A protein surface that mixes aromatic rings with charged side chains asks two things of a binder at once. The rings offer nonpolar area to cover, while the charges beside them are costly to pull out of water unless they find a partner. That is the problem posed by this site on a DUF302 domain-containing protein from Thermoplasmatales, and the binder facing it is a nanobody. All the structures and binding effects here are computed rather than measured, so they may be mistaken.

Target sequence: MYAYEKVVDSGADQLFSRIYKKLKDENWVVVSYVDISEMMKKQYNITMEPYYIMDVCYPPAARELLDDNYDIGAFIPCKVILAQRDKKTKVIIPRPSVLSREFLNSSGKIAEKYEDIIINLVDAEIK

Starting nanobody: QVQLQESGGGLVQAGGSLRLSCAVSGIIFSEYDMYWYRQAPGKQRELVAIIFRIGLTTYADSAKGRFTISRDNTKNTVYLQMDNLKPEDTAVYYCNAEKGIIAYWGQGTQVTVSS

Predicted starting complex, target first:
């Protein structure tokens, strides 16, 4: 409920590259990403399956969202999470609309408009 | 001062190959995602290929199967191997380095593919 979630048979490395390019092609900005498995291996010598967190922004949405509720920064930029386990990948996109309704006394309608766009882009890419 | 210097462009017959290089200084190269873009006269700049700091790659449809992006972090250099070149590949090719919202661009190298 708090997030879009889907499990697919593809590996997270492949999904990361495909989703990143799709978002860039559609003029979404990946403002940062973290490769958790790389970080754990390099910093702690711990081996784990691929795990990516992408922070994704559509700049016109950010201004509109901040103008509506300045505390929305607690839940934006949108995240796209690729969590591989047992050769399957869970794709998770937390929904700022739901989170802002629950915790910020917001209607969530502006957030829902933009999160639905990214959810649809990602869902179409991972089929 | 950050510098991205492309080289390896030139004139080549259709079906031929070229290897572009982009030497980078003034940044911690291993922390950046590296891109090749191209722009033909009168056209918008278009993405050709990405190589992420973590080693993953992705390609535009027009480049798949013909072009290979690679990087050498010990030489602070990104490469674009272009095989089976077509006249449609004629463009100025630009190197681009990105880390989050920080971006740097090279000045470009001309690639001309004659029929």
């Amino acid at each position: 409920m708090y997030a879009y979630e889907k499990v697919v048979d593809s590996g997270a490395d492949q999904l990361f590259s495909r989703i990143y390019k799709k978002l860039k092609d559609e003029n979404w900005v990946v403002v940062s990403y973290v490769d958790i498995s790389e970080m754990m291996k390099k910093q702690y010598n711990i081996t784990m399956e691929p795990y990516y967190i992408m922070d994704v922004c559509y700049p016109p949405a950010a201004r509109e969202l901040l103008d509506d509720n300045y505390d929305i920064g607690a839940f934006i930029p949108c995240k796209v999470i690729l969590a591989q386990r047992d050769k399957k990948t869970k794709v998770i996109i937390p929904r700022p609309s739901v989170l802002s309704r629950e915790f910020l006394n917001s209607s969530g309608k502006i957030a829902e408009k933009y999160e639905d766009i990214i959810i649809n882009l990602v869902d179409a890419e991972i089929k | 001062q950050v510098q991205l210097q492309e080289s390896g462009g030139g004139l080549v017959q259709a079906g031929g190959s070229l290897r572009l290089s982009c030497a980078v200084s003034g940044i911690i190269f291993s922390e950046y995602d590296m891109y090749w873009y191209r722009q033909a006269p009168g056209k918008q700049r278009e993405l050709v290929a990405i190589i992420f700091r973590i080693g993953l790659t992705t390609y535009a449809d027009s480049a798949k199967g013909r072009f290979t992006i690679s990087r050498d972090n010990t030489k602070n250099t990104v490469y674009l191997q272009m095989d089976n070149l077509k006249p449609e590949d004629t463009a100025v090719y630009y190197c681009n380095a990105e880390k989050g919202i920080i971006a740097y661009w090279g000045q470009g190298t001309q690639v001309t593919v004659s029929s």

Numbering runs sequentially along each chain, without an antibody scheme. The target presents Asp13, Phe16, Ser17, Tyr20, Lys21, Lys24 and Glu38 on helices, and Val29 to Val31, Tyr33, Asp35 and Tyr52 on strands. The starting nanobody meets it with Asp33 and Tyr35 from CDR1, Glu98 from CDR3, and Ile50, Phe52, Arg53, Ile54, Leu56 and Thr58 from CDR2. Each candidate is made from the best design so far, the parent, and compared with it.

Engineered into the starting design, T58D/I102L is predicted to tighten binding. The binder's Thr58 simply rests against target Lys21, whereas Asp58 forms a salt bridge with that lysine and a hydrogen bond to target Ser17. Position 102, in CDR3, has no lasting contact as either residue. The new carboxylate is the likelier explanation, although the mutations are not tested apart. Both are carried forward.

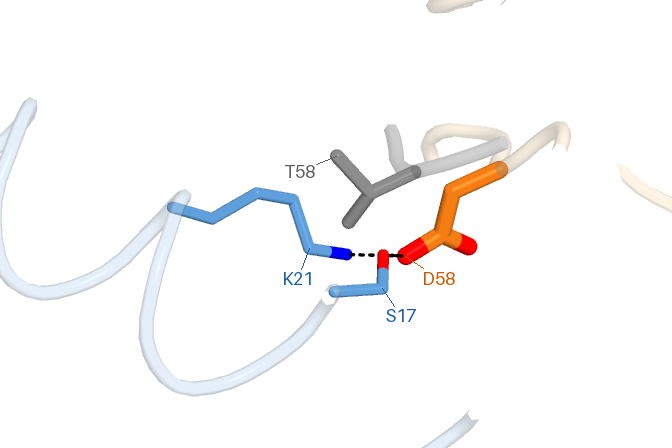
T58D beside target Ser17 and Lys21, with the old side chain in gray, the new one in orange and target residues in blue. Only one of the repeated predictions is pictured each time, with dashes for its possible hydrogen bonds; the description keeps to bonds found in a majority of the models.

It would seem that L56P/G100K leaves predicted affinity far lower, and the complex cannot be modelled with confidence. In the parent, Leu56 lies against target Asp13 and Phe16, while Gly100 in CDR3 grazes the target's three consecutive valines. Proline could distort CDR2, or lysine could sit poorly by that nonpolar strand.

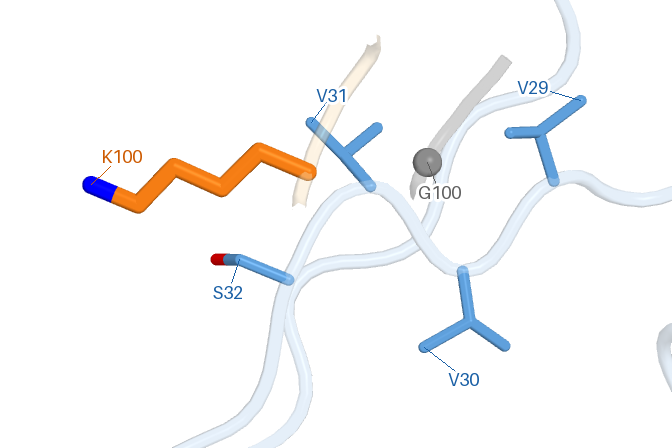
G100K near target Val29, Val30, Val31 and Ser32.

Candidate R53F/L56R is computed to be strongly affinity-lowering, with no reliable placement on the target. The parent's Arg53 leans on target Tyr33 and hydrogen-bonds to its backbone, a bond a phenylalanine side chain cannot make. Meanwhile, a charge replaces the leucine next to target Phe16. Either change could be responsible.

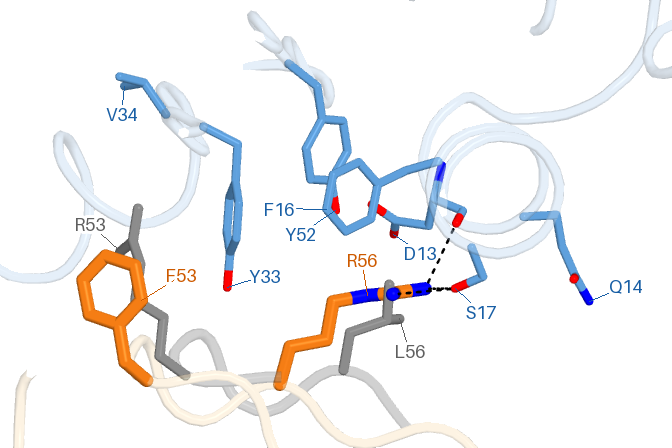
R53F/L56R with target residues including Asp13, Phe16, Tyr33 and Tyr52.

Modelled affinity following R53Y alone decreases sharply, and the binding geometry becomes uncertain. An aromatic ring might look like a natural neighbor for target Tyr33, but it is broader and stiffer than the arginine chain, and uncharged. The position may need flexibility, positive charge or both.

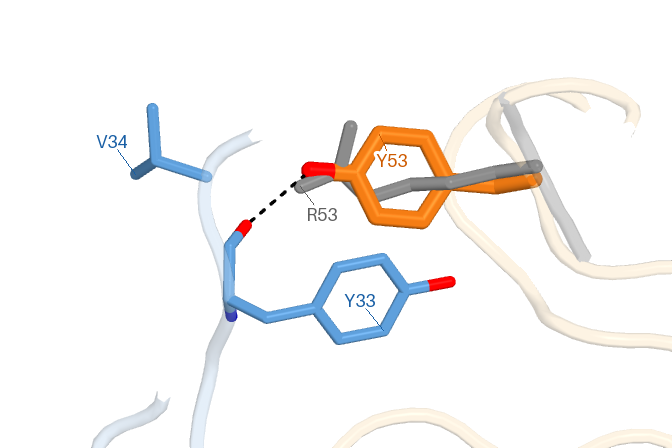
R53Y beside target Tyr33 and Val34.

Computationally, the binder carrying R53K compares favorably with the parent. Lys53 still lies along target Tyr33 and hydrogen-bonds to it through its own backbone, though arginine's bond to the target backbone is gone. The binder's Phe52 also gains contact with target Ser17. A slimmer, still positive side chain may let the loop settle better. This becomes the parent.

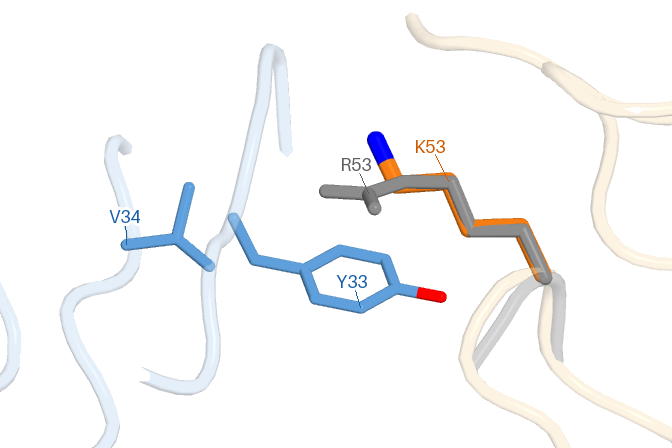
R53K beside target Tyr33 and Val34.

The Y35L candidate is expected to leave the binder better able to bind. The binder's Tyr35 hydrogen-bonds to target Tyr20, while the smaller Leu35 only brushes target Lys24. Yet Tyr20 finds another partner in the binder's Glu98. Removing the ring plausibly lets this charged acceptor take over, a reminder to look at the neighbors whenever a hydrogen bond disappears. Leu35 is kept.

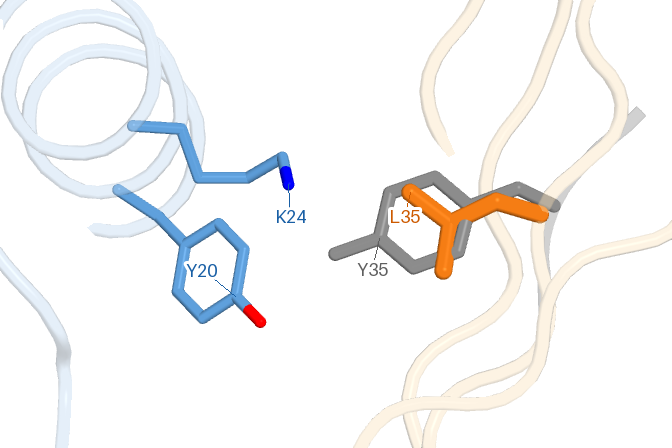
Y35L with target Tyr20 and Lys24.

Introduced into this parent, D33E tightens predicted binding. The binder's Asp33 hydrogen-bonds to both target Tyr20 and target Tyr33; Glu33 keeps only the latter bond and still rests against that ring. The binder's Phe52 loses its own contact with Tyr33. The extra methylene may give the carboxylate a better angle, but the contacts do not themselves explain the gain. Glu33 joins the parent.

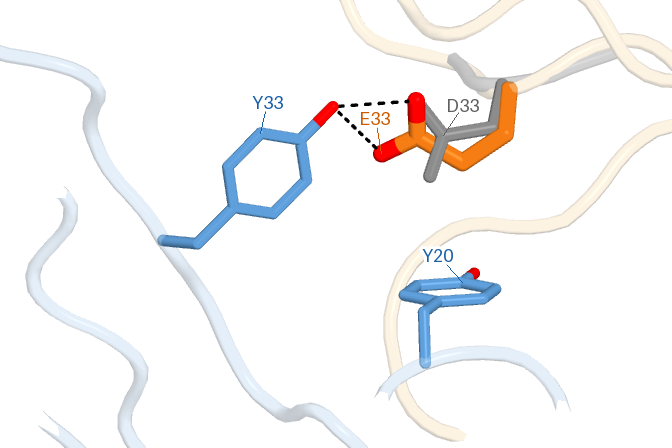
D33E with target Tyr20 and Tyr33.

L35P/G100Y appears to leave computed affinity much lower. Tyr100 settles against target Val29 and Val31, which glycine hardly reaches, but Pro35 makes no lasting contact and the binder's Ile50 loses target Tyr20. Proline might disturb the strand that carries it, or the new ring might displace the binder; the pair cannot tell us which.

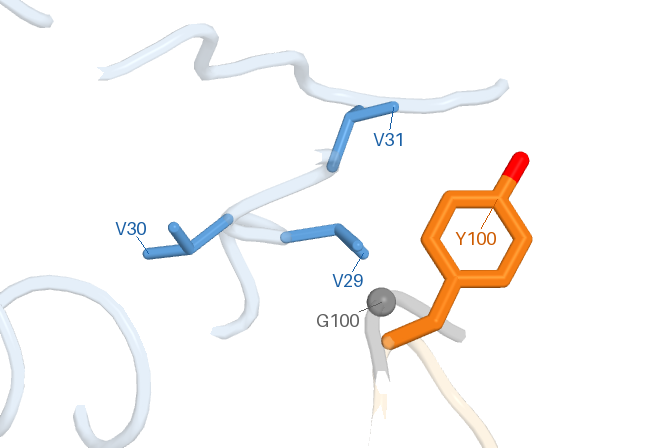
G100Y beside target Val29, Val30 and Val31.

Candidate E33V is predicted to be severely affinity-lowering, and no trustworthy binding mode emerges. Valine is short, branched and unable to accept the hydrogen bond that the binder's glutamate takes from target Tyr33. Since aspartate and glutamate both make that bond, an acceptor here seems important.

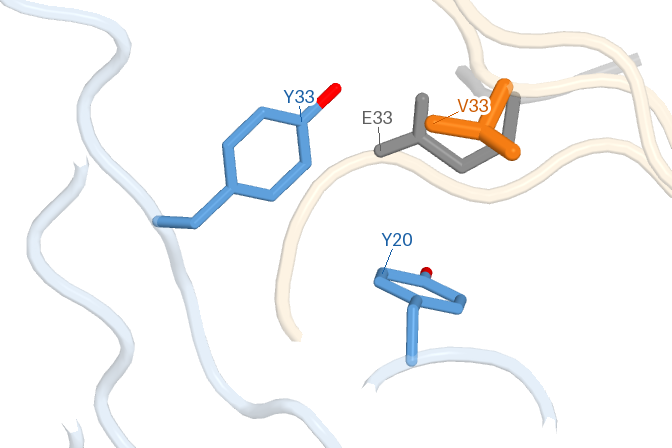
E33V with target Tyr20 and Tyr33.

Predicted affinity following I54K decreases relative to the parent. The binder's Ile54 nestles among target Tyr33, Glu38 and Tyr52. Lysine instead forms salt bridges with target Asp13 and Asp35 and a hydrogen bond to Tyr52. That looks attractive, but the binder's Leu56 loses target Phe16, its Asp58 loses the salt bridge to Lys21, and its Ile101 leaves Val29. The new ion pairs apparently do not repay these losses.

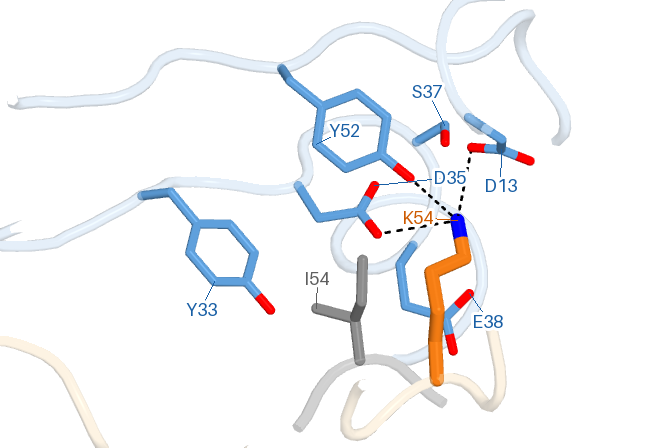
I54K among target Asp13, Tyr33, Asp35, Glu38 and Tyr52.

In the calculations, the binder carrying I54R compares very unfavorably with the parent. Arginine reaches the same two target aspartates, hydrogen-bonds to target Tyr52 and keeps contact with Glu38. Like lysine, though, it gives up target Tyr33, and the binder's Ile101 again leaves Val29. Stripping water from a large charged group may cost more than its partners return.

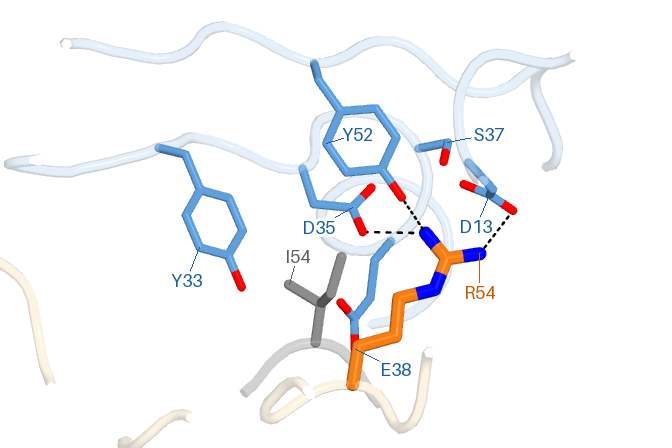
I54R among target Asp13, Tyr33, Asp35, Glu38 and Tyr52.

The D58E candidate is expected to be far less able to bind the target. Glu58 keeps the hydrogen bond to target Ser17 and touches Arg18 and Lys21, but aspartate's salt bridge with Lys21 is lost. The charge is identical, so reach is the likely issue: one more methylene seems to carry the carboxylate out of position.

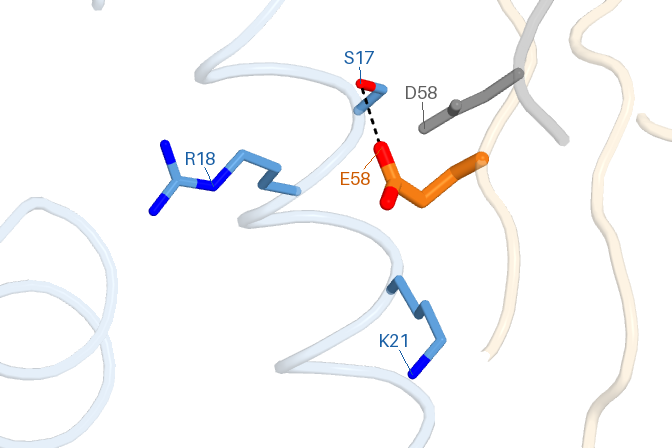
D58E beside target Ser17, Arg18 and Lys21.

Built into the parent, I54T is predicted to loosen binding. Threonine retains isoleucine's branching but is smaller and more polar, and it touches only target Glu38, leaving both Tyr33 and Tyr52. Together with the lysine and arginine results, this suggests that the position is valued for nonpolar contact with those rings.

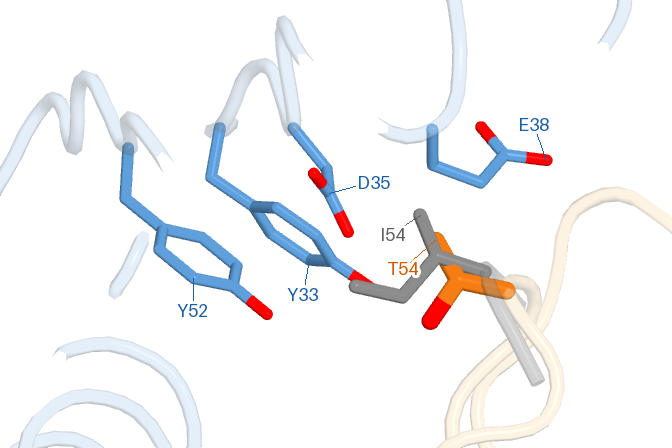
I54T with target Tyr33, Asp35, Glu38 and Tyr52.

It would seem that E98D/G100D leaves modelled affinity lower. Asp98 preserves the hydrogen bond to target Tyr20 and the salt bridge with Lys24, but no longer lies against the tyrosine ring as glutamate does. Asp100 brings a charge up against target Val31. Either lost packing or a poorly paired carboxylate could account for the drop.

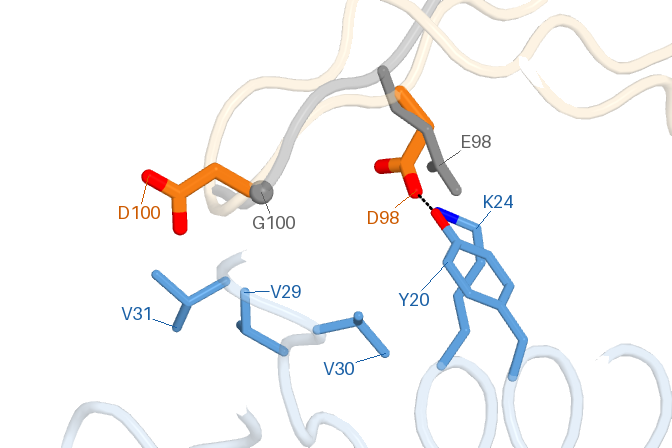
E98D/G100D with target Tyr20, Lys24 and Val29 to Val31.

Candidate I50V/D58A is computed to be strongly affinity-lowering, with no dependable model of the complex. Valine shortens the binder side chain that touches target Tyr20, and alanine removes the carboxylate that engages target Ser17 and Lys21. Two holds on the same helix are trimmed together, so their shares of the loss are unknown.

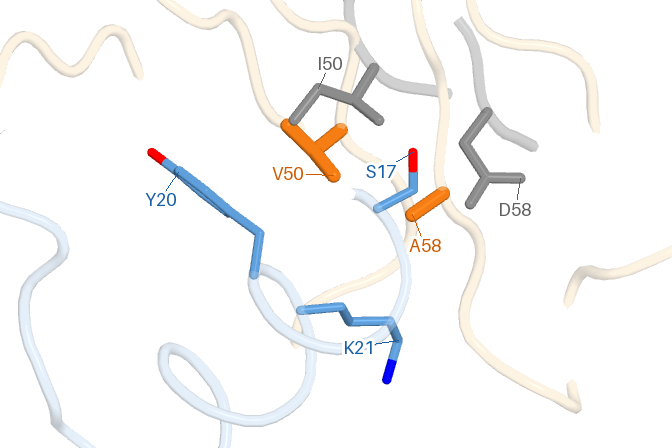
I50V/D58A beside target Ser17, Tyr20 and Lys21.

Expected affinity following D58M falls steeply. Methionine spreads along target Ser17, Arg18 and Lys21, but makes neither aspartate's hydrogen bond nor its salt bridge, and the binder's Ile50 loses target Tyr20. As with glutamate, a longer side chain touching this polar patch seems a poor substitute for a well-placed ion pair.

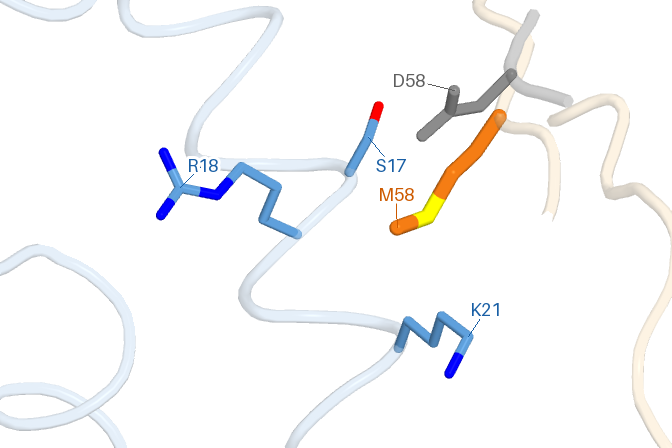
D58M beside target Ser17, Arg18 and Lys21.

Computationally, the binder carrying F52L binds far less favorably than the parent. The binder's Phe52 spans target Phe16, Ser17 and Tyr20; leucine keeps the two rings but loses the serine. The binder's Asp58 also loses both its hydrogen bond and its salt bridge. The flat phenyl ring may therefore set how the rest of CDR2 meets the helix.

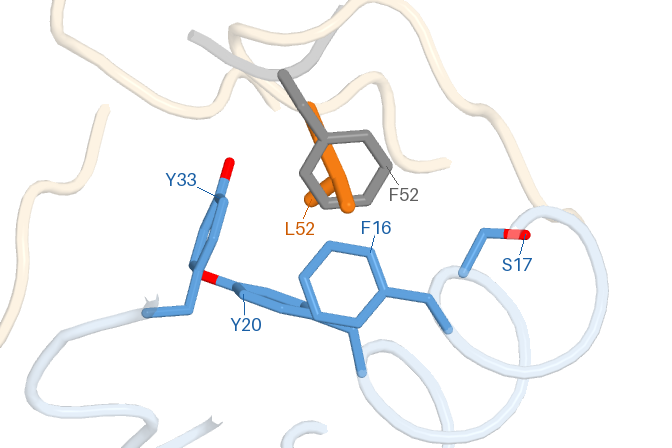
F52L with target Phe16, Ser17, Tyr20 and Tyr33.

The F52W/K53L candidate is predicted to be much less able to bind, and its position on the target is uncertain. Tryptophan may be too large for the space by target Phe16 and Tyr20, while leucine removes the long, positive side chain beside target Tyr33. Neither can be blamed alone.

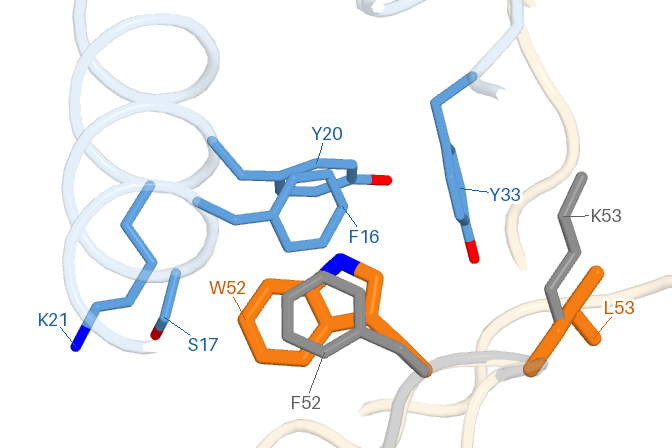
F52W/K53L with target Phe16, Ser17, Tyr20, Lys21 and Tyr33.

The best design overall is the parent reached with D33E, carrying D33E/Y35L/R53K/T58D/I102L. It is predicted to bind far better than the starting nanobody, and its interface is modelled with confidence.

Final nanobody: QVQLQESGGGLVQAGGSLRLSCAVSGIIFSEYEMLWYRQAPGKQRELVAIIFKIGLTDYADSAKGRFTISRDNTKNTVYLQMDNLKPEDTAVYYCNAEKGILAYWGQGTQVTVSS

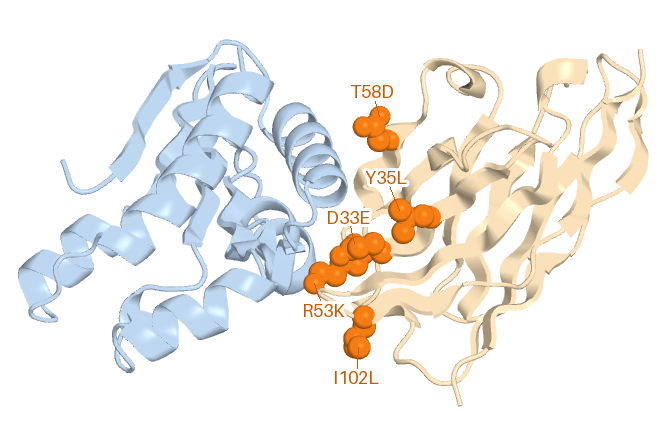
The final complex, with the target in pale blue, the binder in pale orange and side chains that differ from the start as orange spheres.

The predictions favor a binder that covers this target's aromatic rings with closely fitted nonpolar side chains. Most come from CDR2: phenylalanine at 52 against target Phe16 and Tyr20, and isoleucine at 54 against target Tyr33 and Tyr52. Ile50 and Leu56 add contacts with target Tyr20 and Phe16, though both are changed only alongside other mutations. At the edges, the binder's framework Leu47 touches target Lys21 and its Ile101 touches Val29.

Around that core, the models prefer charged side chains of particular lengths. Binder position 58 does best with a short aspartate for target Ser17 and Lys21, position 33 with the longer glutamate for target Tyr33, and position 53 with a flexible lysine along the same ring. Glu98 serves both target Tyr20 and Lys24, apparently helped by leucine in place of tyrosine at binder position 35.

The predictions argue against a ring at binder position 53, valine at 33, leucine at 52, longer side chains at 58, and charged or small polar residues at 54. Every candidate that introduces a proline or replaces Gly100 also fares worse, though none isolates the cause. Above all, they favor preserving the fit against the target's rings over adding salt bridges that disturb it.